# Mutating a nanobody against a Marasmius oreades GST N-terminal domain-containing protein

The target is the GST N-terminal domain-containing protein from Marasmius oreades.

Target sequence: MITVYDLGPSKLPEHLGGSPYTRKVIFSLNYKKLPFKVSFLTFSEIERTAKSIGAPPTTTHPDGSPKYTVPFIQDSSTGKSISDSLLIAEYLDKAYPTTPKLVPEGTRVLQAVFADAVTAKVRYALTSAFIPKFLEWFSPEFLAEIEKRMGPPKLLSQEETKEVWAKGKKSFDELLSAYESAGVGKFVVGGDKPVFADLALAAMLSGVKIMFGDESEEWKDVSGWIGGRAGKVVEETLKYERV

Starting nanobody, numbered sequentially rather than by an antibody scheme: QVQLQESGGGLVQPGGSLRLSCAASGFTDDNYDDYWVRQAPEKGLEWVSTIDGFTGRTYYKDSVKGRFTVSRDNAKNTLYLQMNSLKPEDAAQYYCAKREGWLLAFWTGSGGGDYRGQGTQVTVSS

Predicted structure:
Amino acid sequence: MITVYDLGPSKLPEHLGGSPYTRKVIFSLNYKKLPFKVSFLTFSEIERTAKSIGAPPTTTHPDGSPKYTVPFIQDSSTGKSISDSLLIAEYLDKAYPTTPKLVPEGTRVLQAVFADAVTAKVRYALTSAFIPKFLEWFSPEFLAEIEKRMGPPKLLSQEETKEVWAKGKKSFDELLSAYESAGVGKFVVGGDKPVFADLALAAMLSGVKIMFGDESEEWKDVSGWIGGRAGKVVEETLKYERV
Amino acid sequence: QVQLQESGGGLVQPGGSLRLSCAASGFTDDNYDDYWVRQAPEKGLEWVSTIDGFTGRTYYKDSVKGRFTVSRDNAKNTLYLQMNSLKPEDAAQYYCAKREGWLLAFWTGSGGGDYRGQGTQVTVSS
């Protein structure tokens, strides 16, 4: 049994924790048809839970001390605990070799760079626009813990919100020439099957659909990004969203 | 690789002023938030002020609003806190911190665990 650890829960059980980083792991598990469950943690539980099950830190604080983040998994069938969505994907390929590969040989560096670029585009352009929806999804108690540590959430004006979406579109549309230059398949390494990097893109973009709704102006806009590829990748990976 | 170094603290009389500085290295992204927190003896960390990396807006804890001003010099990668009309309750170790946007910290579970430097002590005399 594989347990996926995430922050949460949110008020929308269908979407669970709302973290696109954990969504990359959920998509990966569903793509490989591996059964799993999600266990939710508060901020204060992350480090001690990761330590208690042997999930490694993912990075360091600037002072060099270890930093623990979600997602991490525990696989009771192998006794292994793994942190970081890409390392988890590679673990799953090795532990379950008869399942479809997420990280085919020779593609790791390219997939890592692509997934990091997608994450940076969301972080740089879009996260401020998501805050109002995020505030709707979590309990006042959970949000108060964050406000105490980081201050109040920053809400954009209507004009600033339009600028954020425009910046996001411009940033994601930069990917279009890379896809057109390659000339062929709809997936990052070419061909008719997704790999981890495609699931990472879908996990980030599906957040807009999940948070704002299928019929929202926000999702209608985003689904047209990257020459329509944003909508296509989310729709082709939709069956991998469910827990 | 990333360093934050606070300076400018000291001893001041009630009603006096101090200007804290925070030199940062390894950060070039304008989407990071910069903030000041403080810790008085036997108390937890308390948020004081933020500059939003995207909008440039400033935010203040109510008890310091109107007395403190946060600012940033992007060319020097330096954050400042101008503290005026200091009160005994402002005495604390002051830390600067830099973190990725508010929501991203949620997504990774790293919120509230942001790096801070050694801090700089502000003492308001008696």

All structures and binding effects here are computed rather than measured, so experiments could show something different.

## 1. Positions 107 and 108

The variant with W to L at position 107 and T to G at position 108 will presumably bind more weakly than the parent sequence, here the starting nanobody. In CDR3, W107 rests against the target's P20, V122, T127 and F130, while T108 touches its Y21 and T69. Their backbones hydrogen-bond to target S19 and V70, respectively.

The variant cannot be placed reliably, so its contacts are unknown, but smaller side chains and a flexible glycine plausibly loosen this anchor. Neither mutation is kept.

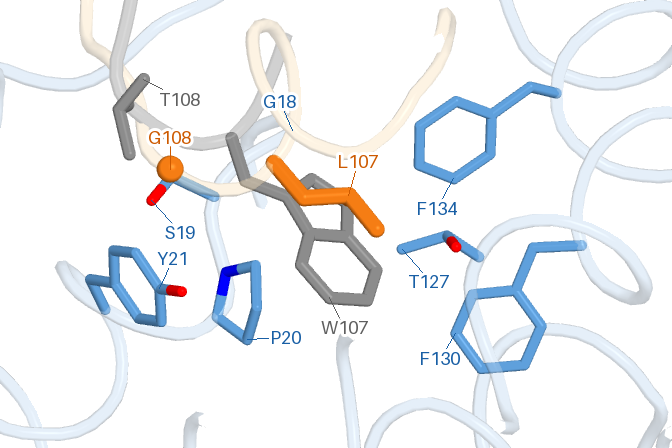
W to L at position 107 and T to G at position 108 near target P20, Y21 and F130, with old side chains gray, new ones orange and target residues blue. Each close-up shows one of several predicted models, with close polar atoms joined by dashes; the description keeps to bonds found in a majority of the models.

## 2. Positions 104 and 115

Judged against the parent sequence, L to V at position 104 with Y to H at position 115 confers little change in predicted binding. V104 keeps target R123 but loses Y21, and H115 keeps target P62 but loses D63. The lost contacts may be dispensable, or offset by a new salt bridge from binder D52 to target K154. The parent stays.

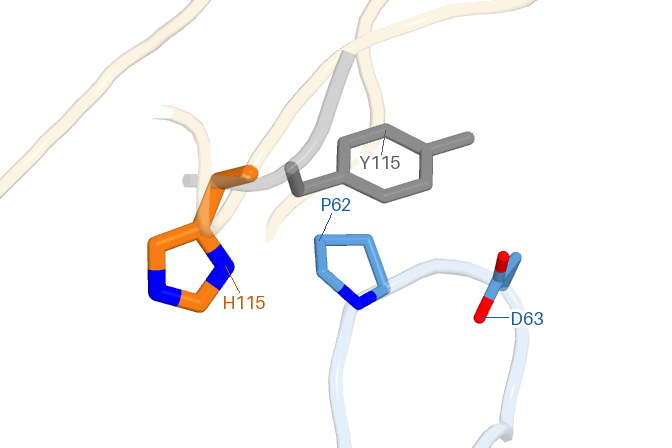
Y to H at position 115 beside target P62 and D63.

## 3. Positions 54 and 106

The variant with F to K at position 54 and F to V at position 106 is predicted to perform far better than the parent sequence. F54 in CDR2 only grazes target Y124, and K54 has no lasting contact. V106 retains target F43, F134 and I146 while giving up F142. Elsewhere, binder W47 gains a backbone hydrogen bond with target K148, and binder D52 a salt bridge with target K154.

Lysine may suit an exposed site, and valine may let CDR3 settle better, but neither mutation can be credited alone. This variant becomes the parent.

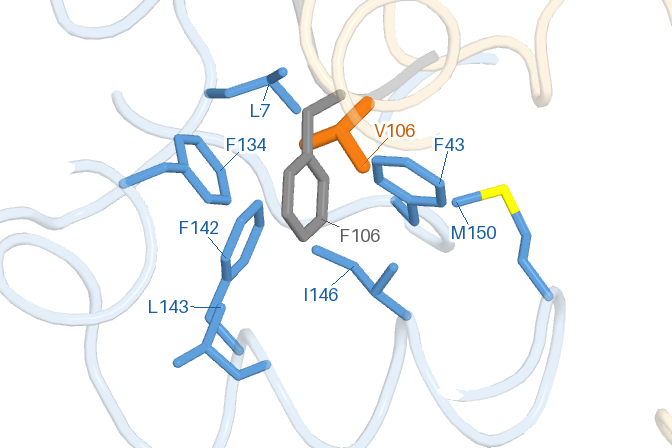
F to V at position 106 among target F43, F134, F142 and I146.

## 4. Positions 102 and 103

With W to L at position 102 and L to G at position 103, predicted binding strength is lower than for the parent sequence. W102 lies against target F134, I146, M150, P152 and P153 and hydrogen-bonds to the G151 backbone. L103 covers target T127, F130, I131 and F134. Both replacements hardly reach the target, which probably leaves this largely hydrophobic surface underfilled. The parent is retained.

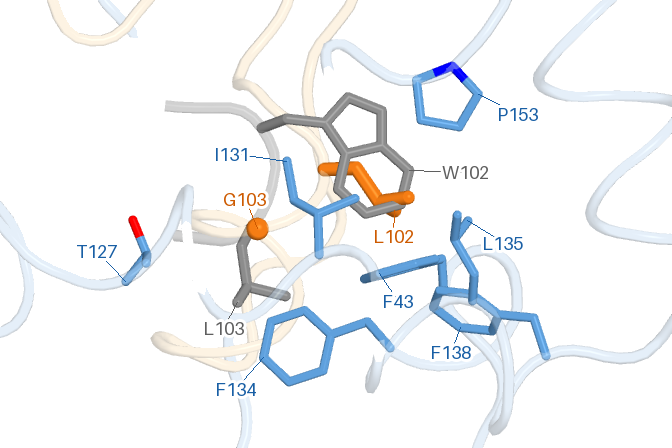
W to L at position 102 and L to G at position 103 near target T127, I131 and F134.

## 5. Positions 102 and 112

The variant with W to I at position 102 and G to W at position 112 is expected to bind far more weakly than the parent sequence. I102 holds only target I146 and M150, and lacks the indole NH to bond with target G151. W112 leans on target R149, whereas glycine merely brushed K67.

A second setback on replacing W102 suggests that its ring matters, although bulk at 112 could also distort the loop. Both mutations are dropped.

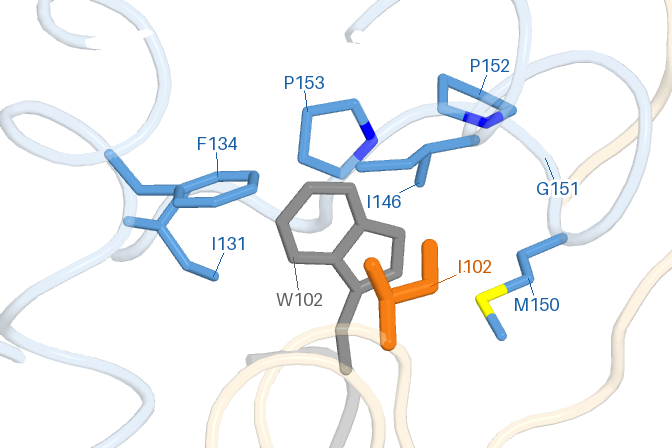
W to I at position 102 with target F134, I146, M150 and G151.

## 6. Positions 52 and 114

Relative to the parent sequence, D to K at position 52 with D to T at position 114 greatly diminishes predicted binding. K52 still touches target K154, but the salt bridge is gone and two positive side chains now meet. Binder residue 114 only skims the target in either form, so the charge reversal is the likelier cause. The parent stands.

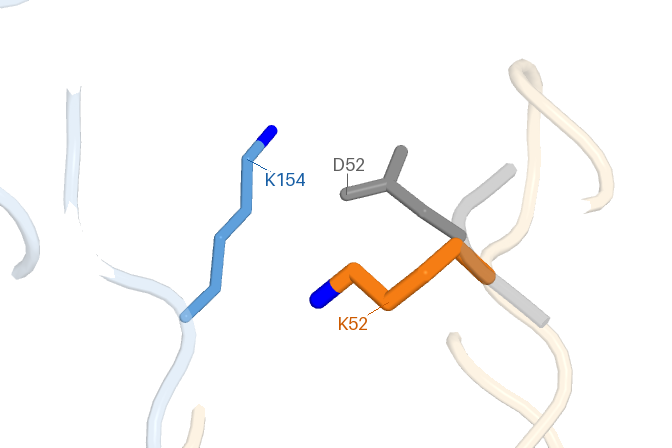
D to K at position 52 next to target K154.

## 7. Positions 104 and 110

The variant with L to D at position 104 and S to K at position 110 is modelled as performing on par with the parent sequence. D104 loses target Y21, keeps R123, and hydrogen-bonds to T127 and the Y124 backbone. K110 adds contact with target T69 but brings a positive charge close to K67, which serine already touched. The gains and costs may cancel, and neither mutation is carried forward.

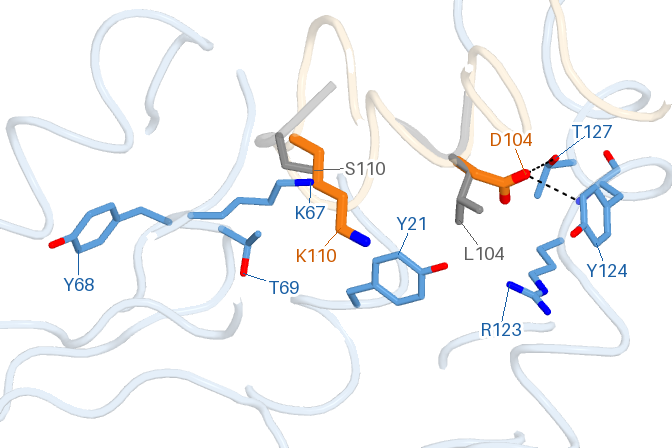
L to D at position 104 and S to K at position 110 near target K67, R123, Y124 and T127.

## 8. Position 113

With G to F at position 113, computed binding strength is higher than for the parent sequence. The glycine has no stable contact in the parent, whereas phenylalanine lies against target M150. Binder W102 also picks up target I131, although binder S110 loses target K67.

This single mutation earns the credit, plausibly because aromatic rings pair well with methionine's polarizable sulfur. F113 joins the parent.

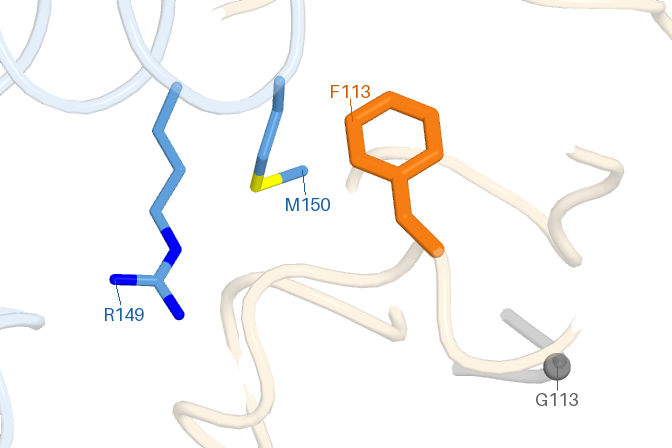
G to F at position 113 beside target R149 and M150, with the old binder overlaid on the new pose.

## 9. Positions 107 and 111

The variant with W to Y at position 107 and G to R at position 111 is expected to bind more weakly than the parent sequence. Y107 gains target L7, G18 and F134 but loses V122, T127, F130 and the hydrogen bond to S19. Where glycine made only glancing contact, R111 forms a salt bridge with target E47 and a hydrogen bond to S65.

These new polar contacts apparently cannot make up for the tryptophan's fit, though arginine may carry its own cost. The parent is unchanged.

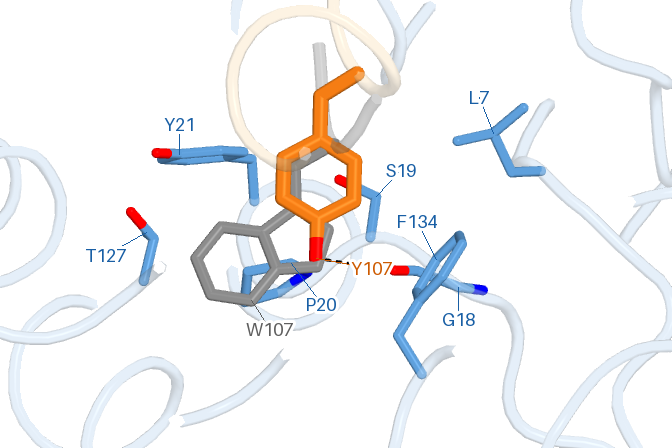
W to Y at position 107 among target G18, S19, P20, Y21 and T127.

## 10. Positions 99 and 105

Judged against the parent sequence, R to Y at position 99 with A to L at position 105 confers diminished predicted binding. Both positions still touch target M150, but arginine's hydrogen bond to its backbone disappears, and binder W102 loses contact with that methionine. The ring and the larger leucine may crowd this spot. Neither is kept.

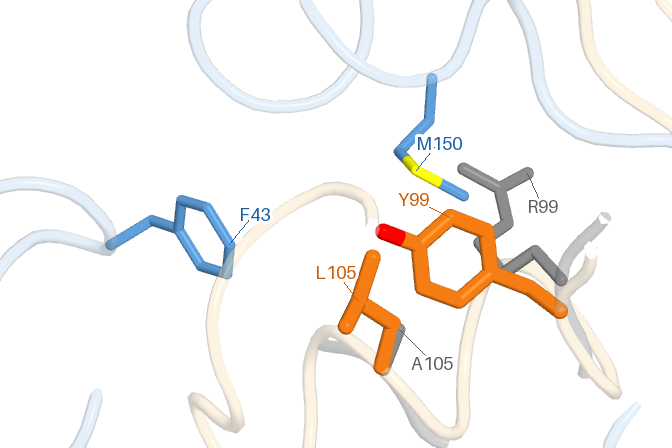
R to Y at position 99 and A to L at position 105 near target F43 and M150.

## 11. Positions 33 and 35

With D to S at position 33 and Y to R at position 35, modelled binding strength is far lower than for the parent sequence. In CDR1, D33 forms a salt bridge with target K154, while S33 finds no steady partner. Binder residue 35 only grazes target M150 either way. Removing an acid and adding a base probably makes this region less welcoming to the target's lysine. The parent stays.

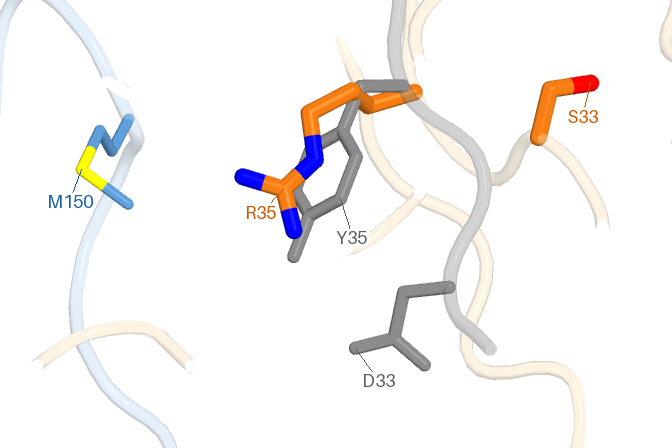
D to S at position 33 and Y to R at position 35 near target M150, with the old binder overlaid on the new pose.

## 12. Positions 99 and 104

The variant with R to F at position 99 and L to I at position 104 is predicted to bind more weakly than the parent sequence. F99 touches target M150 without arginine's hydrogen bond, and I104 trades target Y21 for T127 while keeping R123. Binder W102 loses target I131 and P152, hinting again that a ring at 99 disturbs nearby packing. The pair is not adopted.

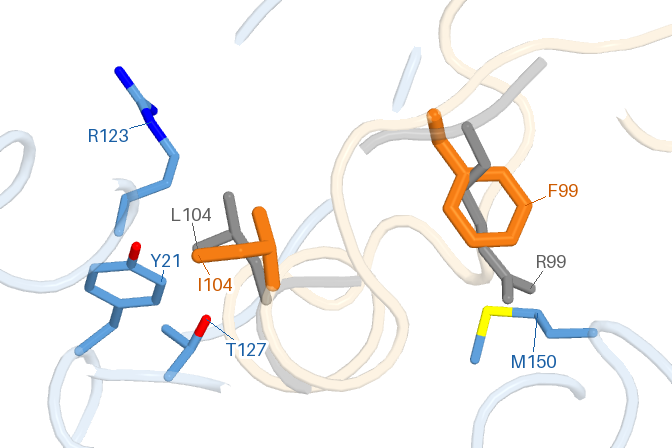
R to F at position 99 and L to I at position 104 with target Y21, R123, T127 and M150.

## 13. Positions 99 and 104

Compared with the parent sequence, R to L at position 99 with L to I at position 104 confers improved predicted binding. I104 again contacts target R123 and T127. L99 gives up the hydrogen bond and scarcely reaches target M150. Elsewhere, binder R116 gains a salt bridge with target D63, while binder D114 loses one with target K67.

Only position 99 differs from variant 12, so leucine is favored over phenylalanine here, and the missing hydrogen bond alone cannot explain the aromatic variants' results. Reduced crowding is possible, but the contacts give no clear reason. This variant becomes the parent.

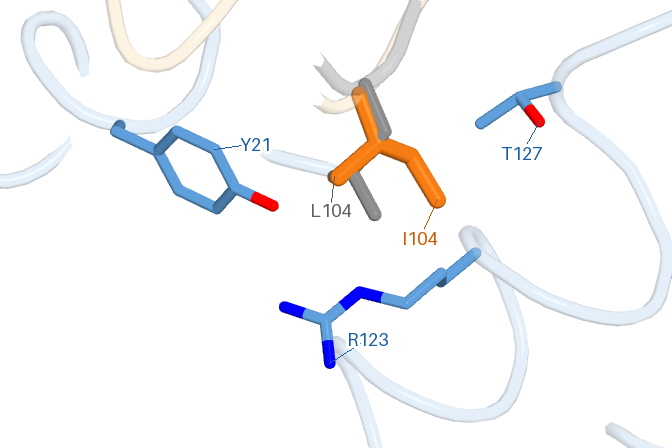
L to I at position 104 beside target Y21, R123 and T127.

## 14. Positions 104 and 109

The variant with I to Y at position 104 and G to W at position 109 is predicted to perform worse than the parent sequence. Y104 swaps target T127 for Y21. W109 presses against target F43 and I46, which glycine only brushed, and hydrogen-bonds to the F43 backbone.

However, binder Y59, A105 and T108 lose their packing against target K154, M150 and T69, respectively. The added bulk may shift the binder off its existing contacts. The parent is retained.

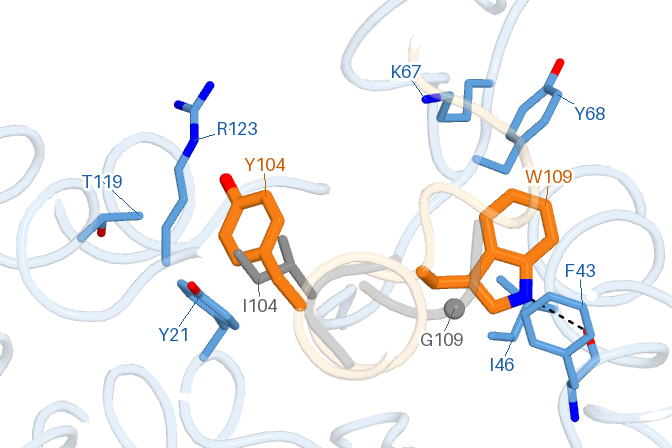
I to Y at position 104 and G to W at position 109 near target Y21, F43, I46 and R123.

## What the predictions favor

Variant 13 is the best overall, with far better predicted binding than the start. It carries F to K at position 54, R to L at position 99, L to I at position 104, F to V at position 106 and G to F at position 113.

Final sequence: QVQLQESGGGLVQPGGSLRLSCAASGFTDDNYDDYWVRQAPEKGLEWVSTIDGKTGRTYYKDSVKGRFTVSRDNAKNTLYLQMNSLKPEDAAQYYCAKLEGWLIAVWTGSGGFDYRGQGTQVTVSS

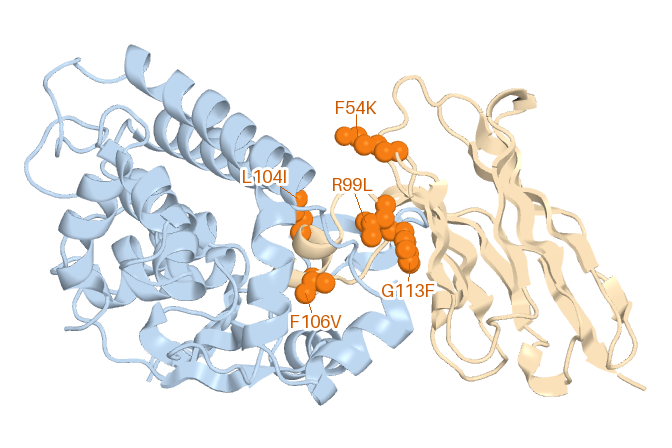
The final complex, with the target pale blue, the binder pale orange and side chains that differ from the start as orange spheres.

Most mutations come in pairs, so individual preferences are largely inferred. The predictions favor a hydrophobic CDR3 core, with W102 and L103 covering the target surface around F134, and W107 and T108 anchoring near target P20, Y21 and V70. They also favor acidic D33 and D52 on the binder, both paired with target K154.

Around that core, they favor aliphatic side chains at binder positions 99 and 106, small residues at 105 and 109, and phenylalanine at 113. Position 104 appears to accept several modestly sized side chains. The changes to avoid are shrinking either core tryptophan, removing the acids that face target K154, putting an aromatic ring at 99, and adding bulk that gains local contacts at the expense of established ones.